The target is 5-formyltetrahydrofolate cyclo-ligase from Pseudomonadota.

Target sequence: MVTTTPDTFSPSLAPTPSVPPTSRDDIRRQMRRRRRALSRAEARQAARALARQLGNSTLFLRSRHIAFYLANDGEMDLMPLIERAWAMGKHCYLPVLSPTFHNRLWFARFLPDTALAPNRFRIPEPLGRGHELRPAWSIDLMLTPLVAFDGIGNRLGMGGGFYDRTLAYLLRRDCWHKPELMGIAYEFQRQDRLPHAPWDVPLHGVATDQALHRFGK

Starting minibinder sequence: EPVTDEDVADSIKRLQRFIDILKNVSEADKDRLRGYIEQLRNATPEQRFGIIEAASALVYELWEKN

Co-folded model of the target and the binder:
């Protein structure tokens, strides 16, 4: 999921509020400000550290079909990890709007020479007639950007709901099936506790620049 | 939520792309999906959601065959 933040009410350079966040929107604003405040050098170093953390993990090594995102609005950059996945012969995918339901995602093959163009929501998507498209349940590992997460697997995204709507089928099962859902964030985006929403699909874990956080089982 | 003219245009474009990438599906099966595209082009606003749901079911079926 990719969104843009209006600059009119939450400038990236504004001082961090002294009052703790009390709502999902307050947490979103605070974390996005901190994320945007990173220097380019800090962001590049974090992206490389994330690629090591997740790229060396058993989960990543055993996954063949992996869905990534392209970083927007200060999100953790996945390109070092994507380049590693290509070198390992993995099949890499980017989210696209579903062929029929515009508020859900399918996944298009992403190759080093893949051309991209914005969709109607200004989100870059792979172009080309020869690109494979596949549904979420056919993906082994799905990486989703986060605004915040906690130690028990609650998360906060940008509020568009595409991943939750796409993955809602997982909430109707006794056990997890495909995909394994891993959140991607900077370590500073970790909160002590986040509000739980019953419709939020829980994460199997979160990869940060500093650690792999695993939740349950 | 209402299915807008822009939603229909986007769905038609994406359905055509999906047809173009199918490799192991017969032309007869592709024509079934092309039929939904034509229905969608000619649909009243009230008909759109039903056609999209039927097309969606067929997309999943053809993907499994592919």
């Amino acid at each position: 999921m990719v969104t843009t933040t209006p600059d009119t009410f939450s400038p990236s350079l504004a001082p961090t509020p002294s009052v703790p966040p009390t709502s999902r929107d307050d947490i979103r604003r605070q974390m996005r400000r901190r994320r945007r405040a990173l220097s380019r050098a800090e962001a590049r170093q974090a992206a490389r550290a994330l690629a090591r953390q997740l790229g060396n993990s058993t989960l990543f090594l055993r996954s063949r079909h992996i869905a990534f995102y392209l970083a927007n609005d200060g999100e953790m950059d996945l390109m070092p990890l994507i380049e590693r996945a290509w070198a390992m012969g993995k099949h890499c995918y980017l989210p696209v709007l579903s062929p029929t339901f515009h508020n859900r995602l399918w996944f298009a093959r992403f190759l080093p020479d893949t051309a991209l163009a914005p969709n109607r929501f200004r989100i870059p998507e792979p172009l080309g007639r020869g690109h494979e498209l596949r549904p979420a349940w056919s993906i082994d590992l799905m990486l989703t950007p986060l605004v915040a997460f906690d130690g028990i697997g609650n998360r906060l995204g940008m509020g568009g709901g595409f991943y939750d709507r796409t993955l809602a089928y997982l909430l109707r099962r006794d056990c997890w099936h495909k995909p394994e859902l891993m959140g991607i964030a900077y370590e500073f985006q970790r909160q002590d506790r986040l509000p739980h929403a019953p419709w939020d699909v829980p994460l199997h874990g979160v990869a940060t620049d500093q650690a792999l956080h695993r939740f349950g089982k | 939520e209402p299915v807008t003219d822009e939603d229909v245009a986007d769905s038609i474009k994406r359905l055509q792309r999906f047809i173009d990438i199918l490799k192991n599906v017969s032309e007869a099966d592709k024509d079934r999906l092309r039929g939904y595209i034509e229905q969608l082009r000619n649909a009243t606003p009230e008909q759109r959601f039903g056609i999209i749901e039927a097309a969606s079911a067929l997309v999943y079926e053809l993907w499994e065959k592919n």

All structures and binding effects described here are computed predictions, not experimental measurements.

## Mutant 1: E53D

Glu53, on helix 3 of the binder, makes only glancing contact with the target's Phe101. Shortening it to aspartate is strongly disfavored by the calculation, and the starting design remains the parent sequence. The mutant cannot be placed reliably on the target, and so slight an original contact does not explain the penalty.

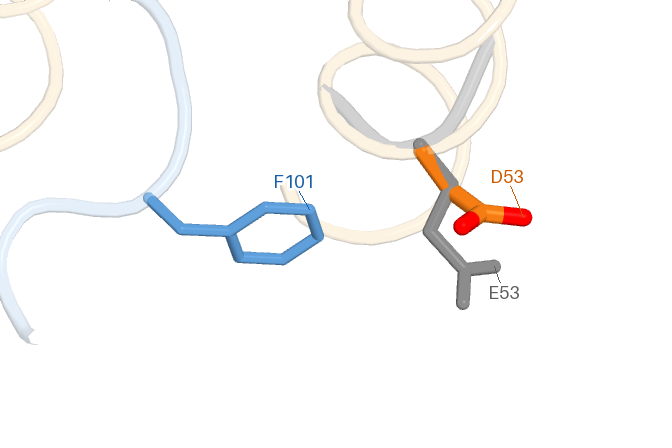
E53D laid onto the parent's pose near target Phe101, with the old side chain gray, the new one orange and target residues blue. In every panel, a dashed line is a polar contact in that particular model; the discussion ignores those that don't recur across predictions.

## Mutant 2: R14A

The binder's Arg14, on helix 1, lies against target Leu97 and Pro99, hydrogen-bonds to the Leu97 backbone and forms a salt bridge with Glu125. With alanine here, predicted binding is much weaker. No dependable complex emerges, probably because a methyl group supplies neither the reach nor the charge these interactions require.

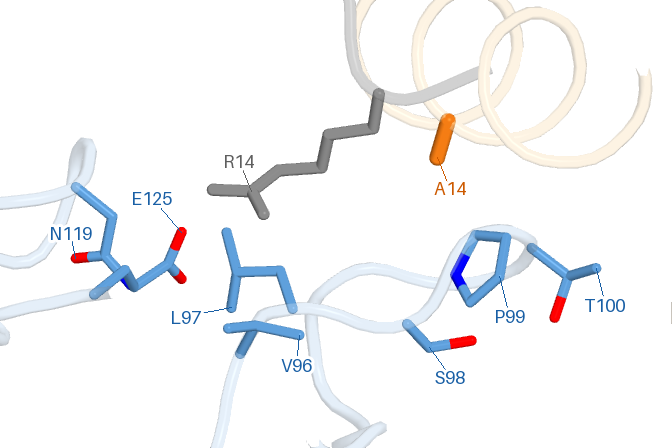
R14A among target Leu97, Pro99 and Glu125.

## Mutant 3: S56L

Ser56, on binder helix 3, touches the target's Thr100 and hydrogen-bonds to it. Replacement by leucine is predicted to be very harmful. The mutant's position on the target is uncertain, but leucine lacks the hydroxyl and may be too bulky to sit so near the target loop.

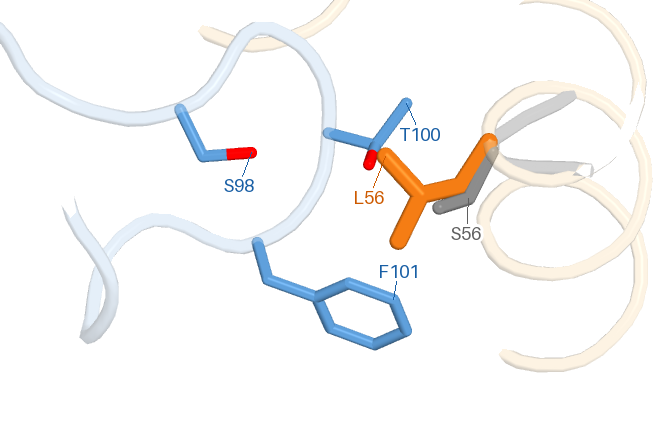
S56L laid onto the parent's pose, with target Ser98, Thr100 and Phe101.

## Mutant 4: F49Q

Phe49, on binder helix 3, rests against the target's Phe101. Glutamine is favored by the calculation, and this mutant becomes the parent sequence. Gln49 only grazes Phe101, while binder Glu53 now settles against that ring and binder Asp7 reaches target His102. Removing the bulky aromatic group may let neighboring residues fit the loop better.

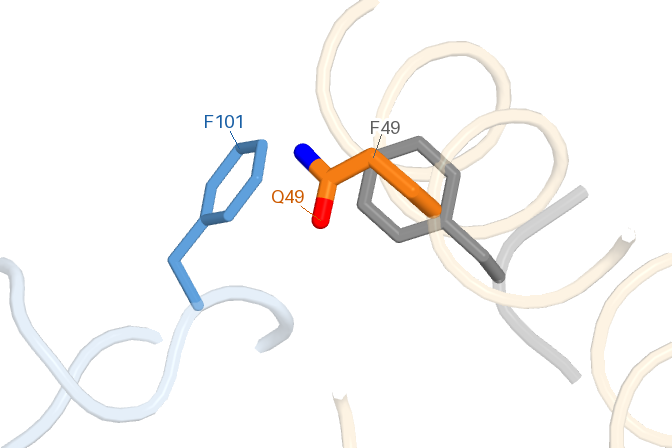
F49Q beside target Phe101.

## Mutant 5: Y60W

In the new parent sequence, Tyr60 on helix 3 contacts target Trp106, Pro135 and Trp137. Predicted binding is far weaker with tryptophan, and the replacement is discarded. No reliable bound arrangement is found; the larger ring system may not fit among these rigid target side chains.

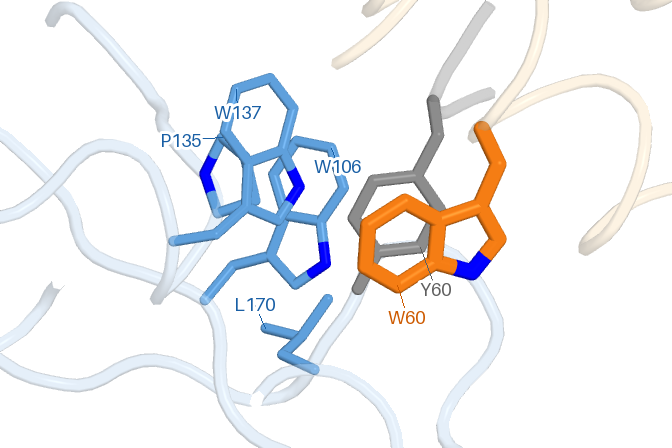
Y60W with target Trp106, Pro135, Trp137 and Leu170.

## Mutant 6: E53D alongside Gln49

Aspartate again replaces binder Glu53, which now lies against target Phe101. The change is predicted to be harmful and is not kept. The binder shifts, with Asp53 forming a salt bridge to target Arg172 and touching Trp176. Helix 1 gains contacts with target Phe101 and His102, but binder Asp7 and Asp10 lose interactions with target Arg120, and binder Arg14 loses its hydrogen bond to target Leu97. The new contacts apparently fail to repay these losses.

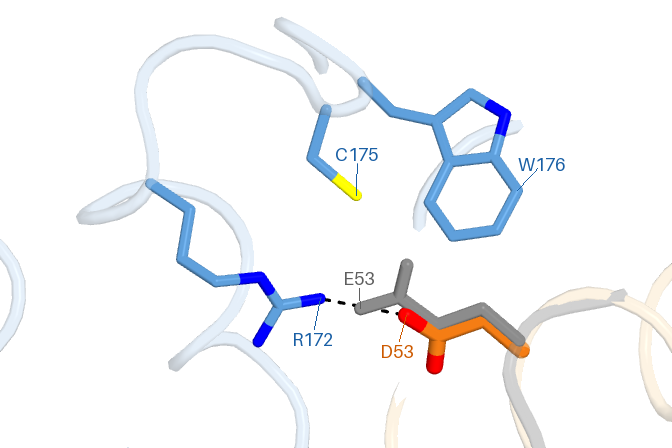
E53D with the old binder laid onto the new pose, near target Arg172, Cys175 and Trp176.

## Mutant 7: E53N

The same binder glutamate, in contact with target Phe101, is changed to asparagine. Predicted binding is stronger, and the parent sequence becomes F49Q/E53N. Asn53 hardly reaches Phe101, so added contact does not explain the gain. Because the similarly sized aspartate is disfavored, removal of the negative charge is the likelier cause.

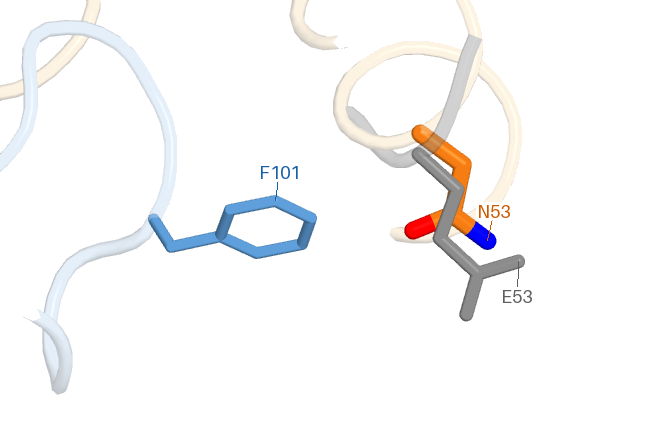
E53N beside target Phe101.

## Mutant 8: S11N

Ser11, on binder helix 1, hydrogen-bonds to the backbone of target Thr100. The calculation disfavors asparagine, so serine stays. Asn11 keeps the bond and adds contact with Thr100, but binder Val59 and Tyr60 part from target Pro99 and Pro135, respectively. A larger residue here may disturb the seating of helix 3.

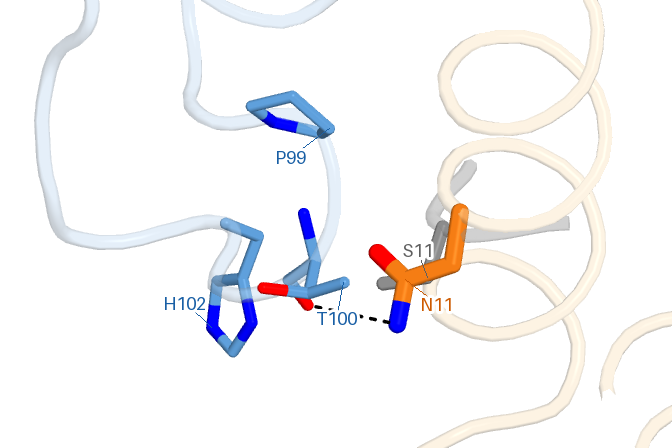
S11N with target Pro99, Thr100 and His102.

## Mutant 9: Y60E

Glutamate replaces the binder's Tyr60, which lies among target Trp106, Pro135 and Trp137. This is predicted to be helpful, making F49Q/E53N/Y60E the parent sequence. Glu60 retains only the Trp137 contact, and binder Leu15 loses touch with target Pro99. The contacts do not account for the improvement, although a smaller, acidic side chain may suit these surroundings better.

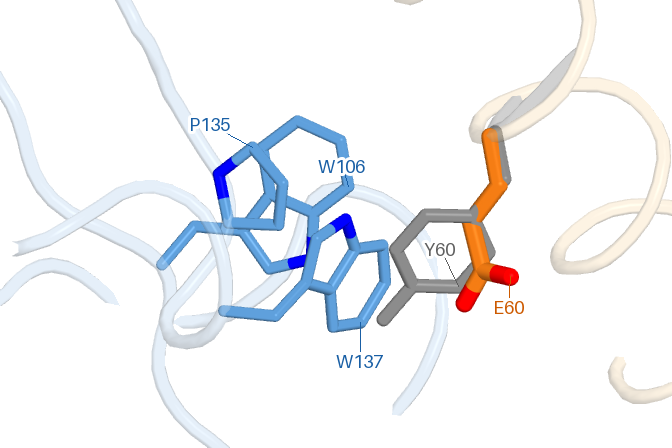
Y60E with target Trp106, Pro135 and Trp137.

## Mutant 10: W63M

Trp63, near the end of binder helix 3, nestles against target Trp106, Arg134, Pro135 and Ser138 and hydrogen-bonds to the Leu133 backbone. Methionine is heavily disfavored by the calculation and is not adopted. Met63 reaches only Trp106, and binder Leu15 separates from target Thr100. A flexible hydrophobic chain seems unable to substitute for the broad, hydrogen-bonding indole.

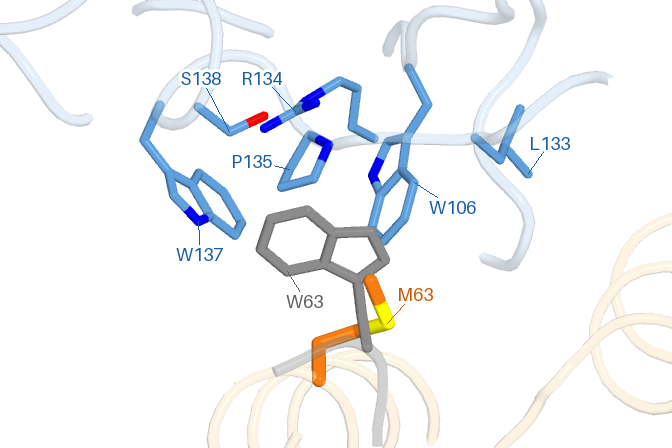
W63M with target Trp106, Leu133, Arg134, Pro135 and Ser138.

## Mutant 11: I52L

Ile52, on binder helix 3, sits against target Thr100 and Phe101. Leucine is predicted to be harmless but of no clear benefit, leaving the parent sequence unchanged. Leu52 keeps both contacts, and binder Leu15 regains target Pro99. The two isomers probably offer the loop a similar hydrophobic surface.

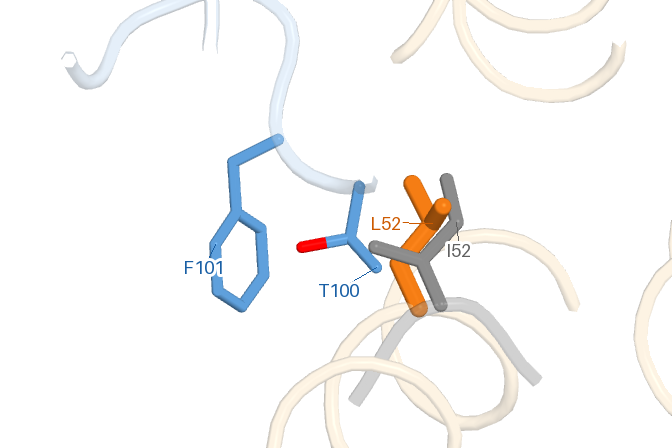
I52L beside target Thr100 and Phe101.

## Mutant 12: E60R

Arginine reverses the charge of binder Glu60, which contacts target Trp137. Predicted binding is weaker, and glutamate is retained. Arg60 still touches Trp137, and binder Leu15 gains contact with target Pro99, so the penalty may reflect charge or length rather than lost packing.

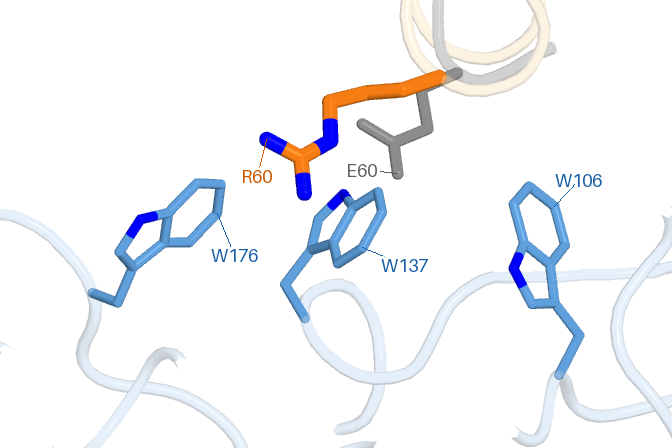
E60R with target Trp106, Trp137 and Trp176.

## Mutant 13: V59Y

Val59, on binder helix 3, meets target Pro99 and Trp106. The calculation strongly disfavors tyrosine, so the parent sequence stands. Tyr59 keeps both partners, and helix 1 gains contact with target Phe101 and hydrogen bonds to the Ser98 and Pro126 backbones. However, binder Arg14, Phe18 and Ile52 lose their packing against target Pro99, Trp106 and Thr100, respectively. The ring probably wedges apart surfaces that fit closely around valine.

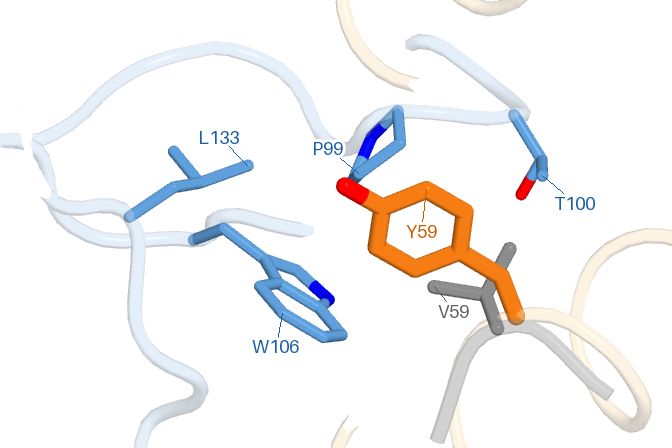
V59Y with target Pro99, Thr100, Trp106 and Leu133.

## Mutant 14: E6N

Glu6, on binder helix 1, lies along target Arg120 and forms a salt bridge with it. With asparagine, predicted binding is essentially unchanged, and the replacement is not carried forward. Asn6 scarcely meets Arg120, while binder Leu15 picks up target Pro99. The bridge may be dispensable because binder Asp7 and Asp10 also pair with Arg120.

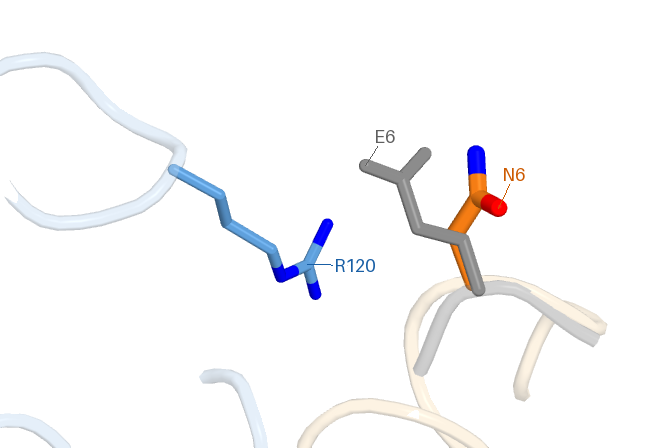
E6N beside target Arg120.

## Mutant 15: W63A

Alanine replaces binder Trp63, whose partners are target Trp106, Arg134, Pro135, Ser138 and the Leu133 backbone. The replacement is predicted to be severely harmful, and tryptophan stays. Ala63 contacts only Trp106, which binder Phe18 no longer touches. Together with W63M, this suggests that the indole anchors this end of the interface.

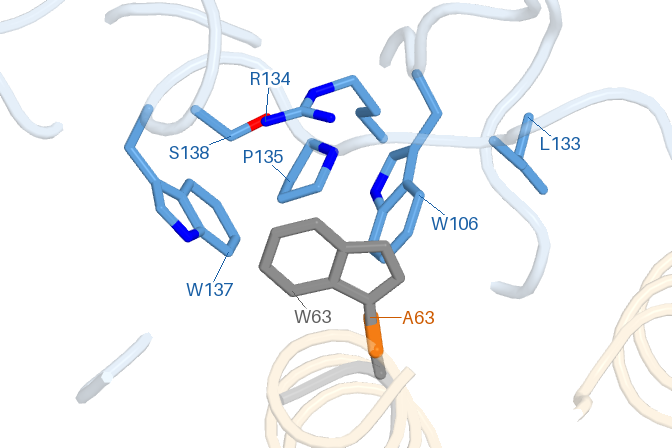
W63A with target Trp106, Leu133, Arg134, Pro135 and Ser138.

## What the predictions favor

The best design in the series is F49Q/E53N/Y60E, with predicted binding much stronger than that of the starting design.

Final sequence: EPVTDEDVADSIKRLQRFIDILKNVSEADKDRLRGYIEQLRNATPEQRQGIINAASALVEELWEKN

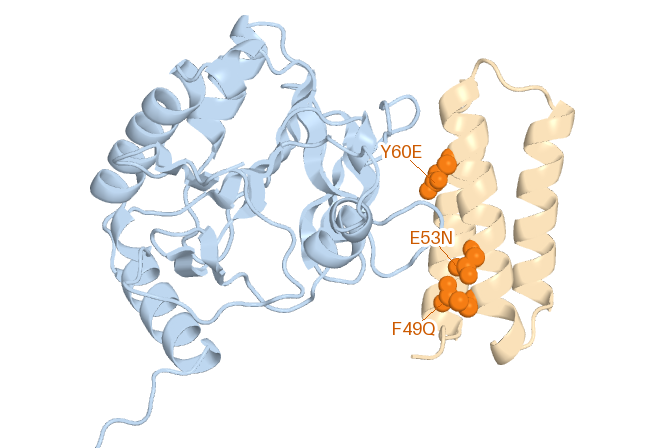
The final complex, with the target pale blue, the binder pale orange and the F49Q/E53N/Y60E side chains as orange spheres.

On binder helix 1, the predictions favor arginine at position 14, engaging target Leu97, Pro99 and Glu125, and a small hydrogen-bonding serine at 11. Acidic residues at 6, 7 and 10 face target Arg120, although the charge at 6 appears dispensable. Binder Leu15, Phe18 and Ile21 supply hydrophobic contacts but are not varied here.

On helix 3, the predictions favor tryptophan at 63, against target Trp106 and the loop from Leu133 to Pro135, along with compact serine at 56 and valine at 59. Either isoleucine or leucine serves at 52. Neutral amides are preferred at 49 and 53, at the margin of target Phe101, and glutamate at 60, beside target Trp137. The changes to avoid are loss of Arg14 or Trp63, aspartate at 53, tryptophan or arginine at 60, and added bulk at 11, 56 or 59.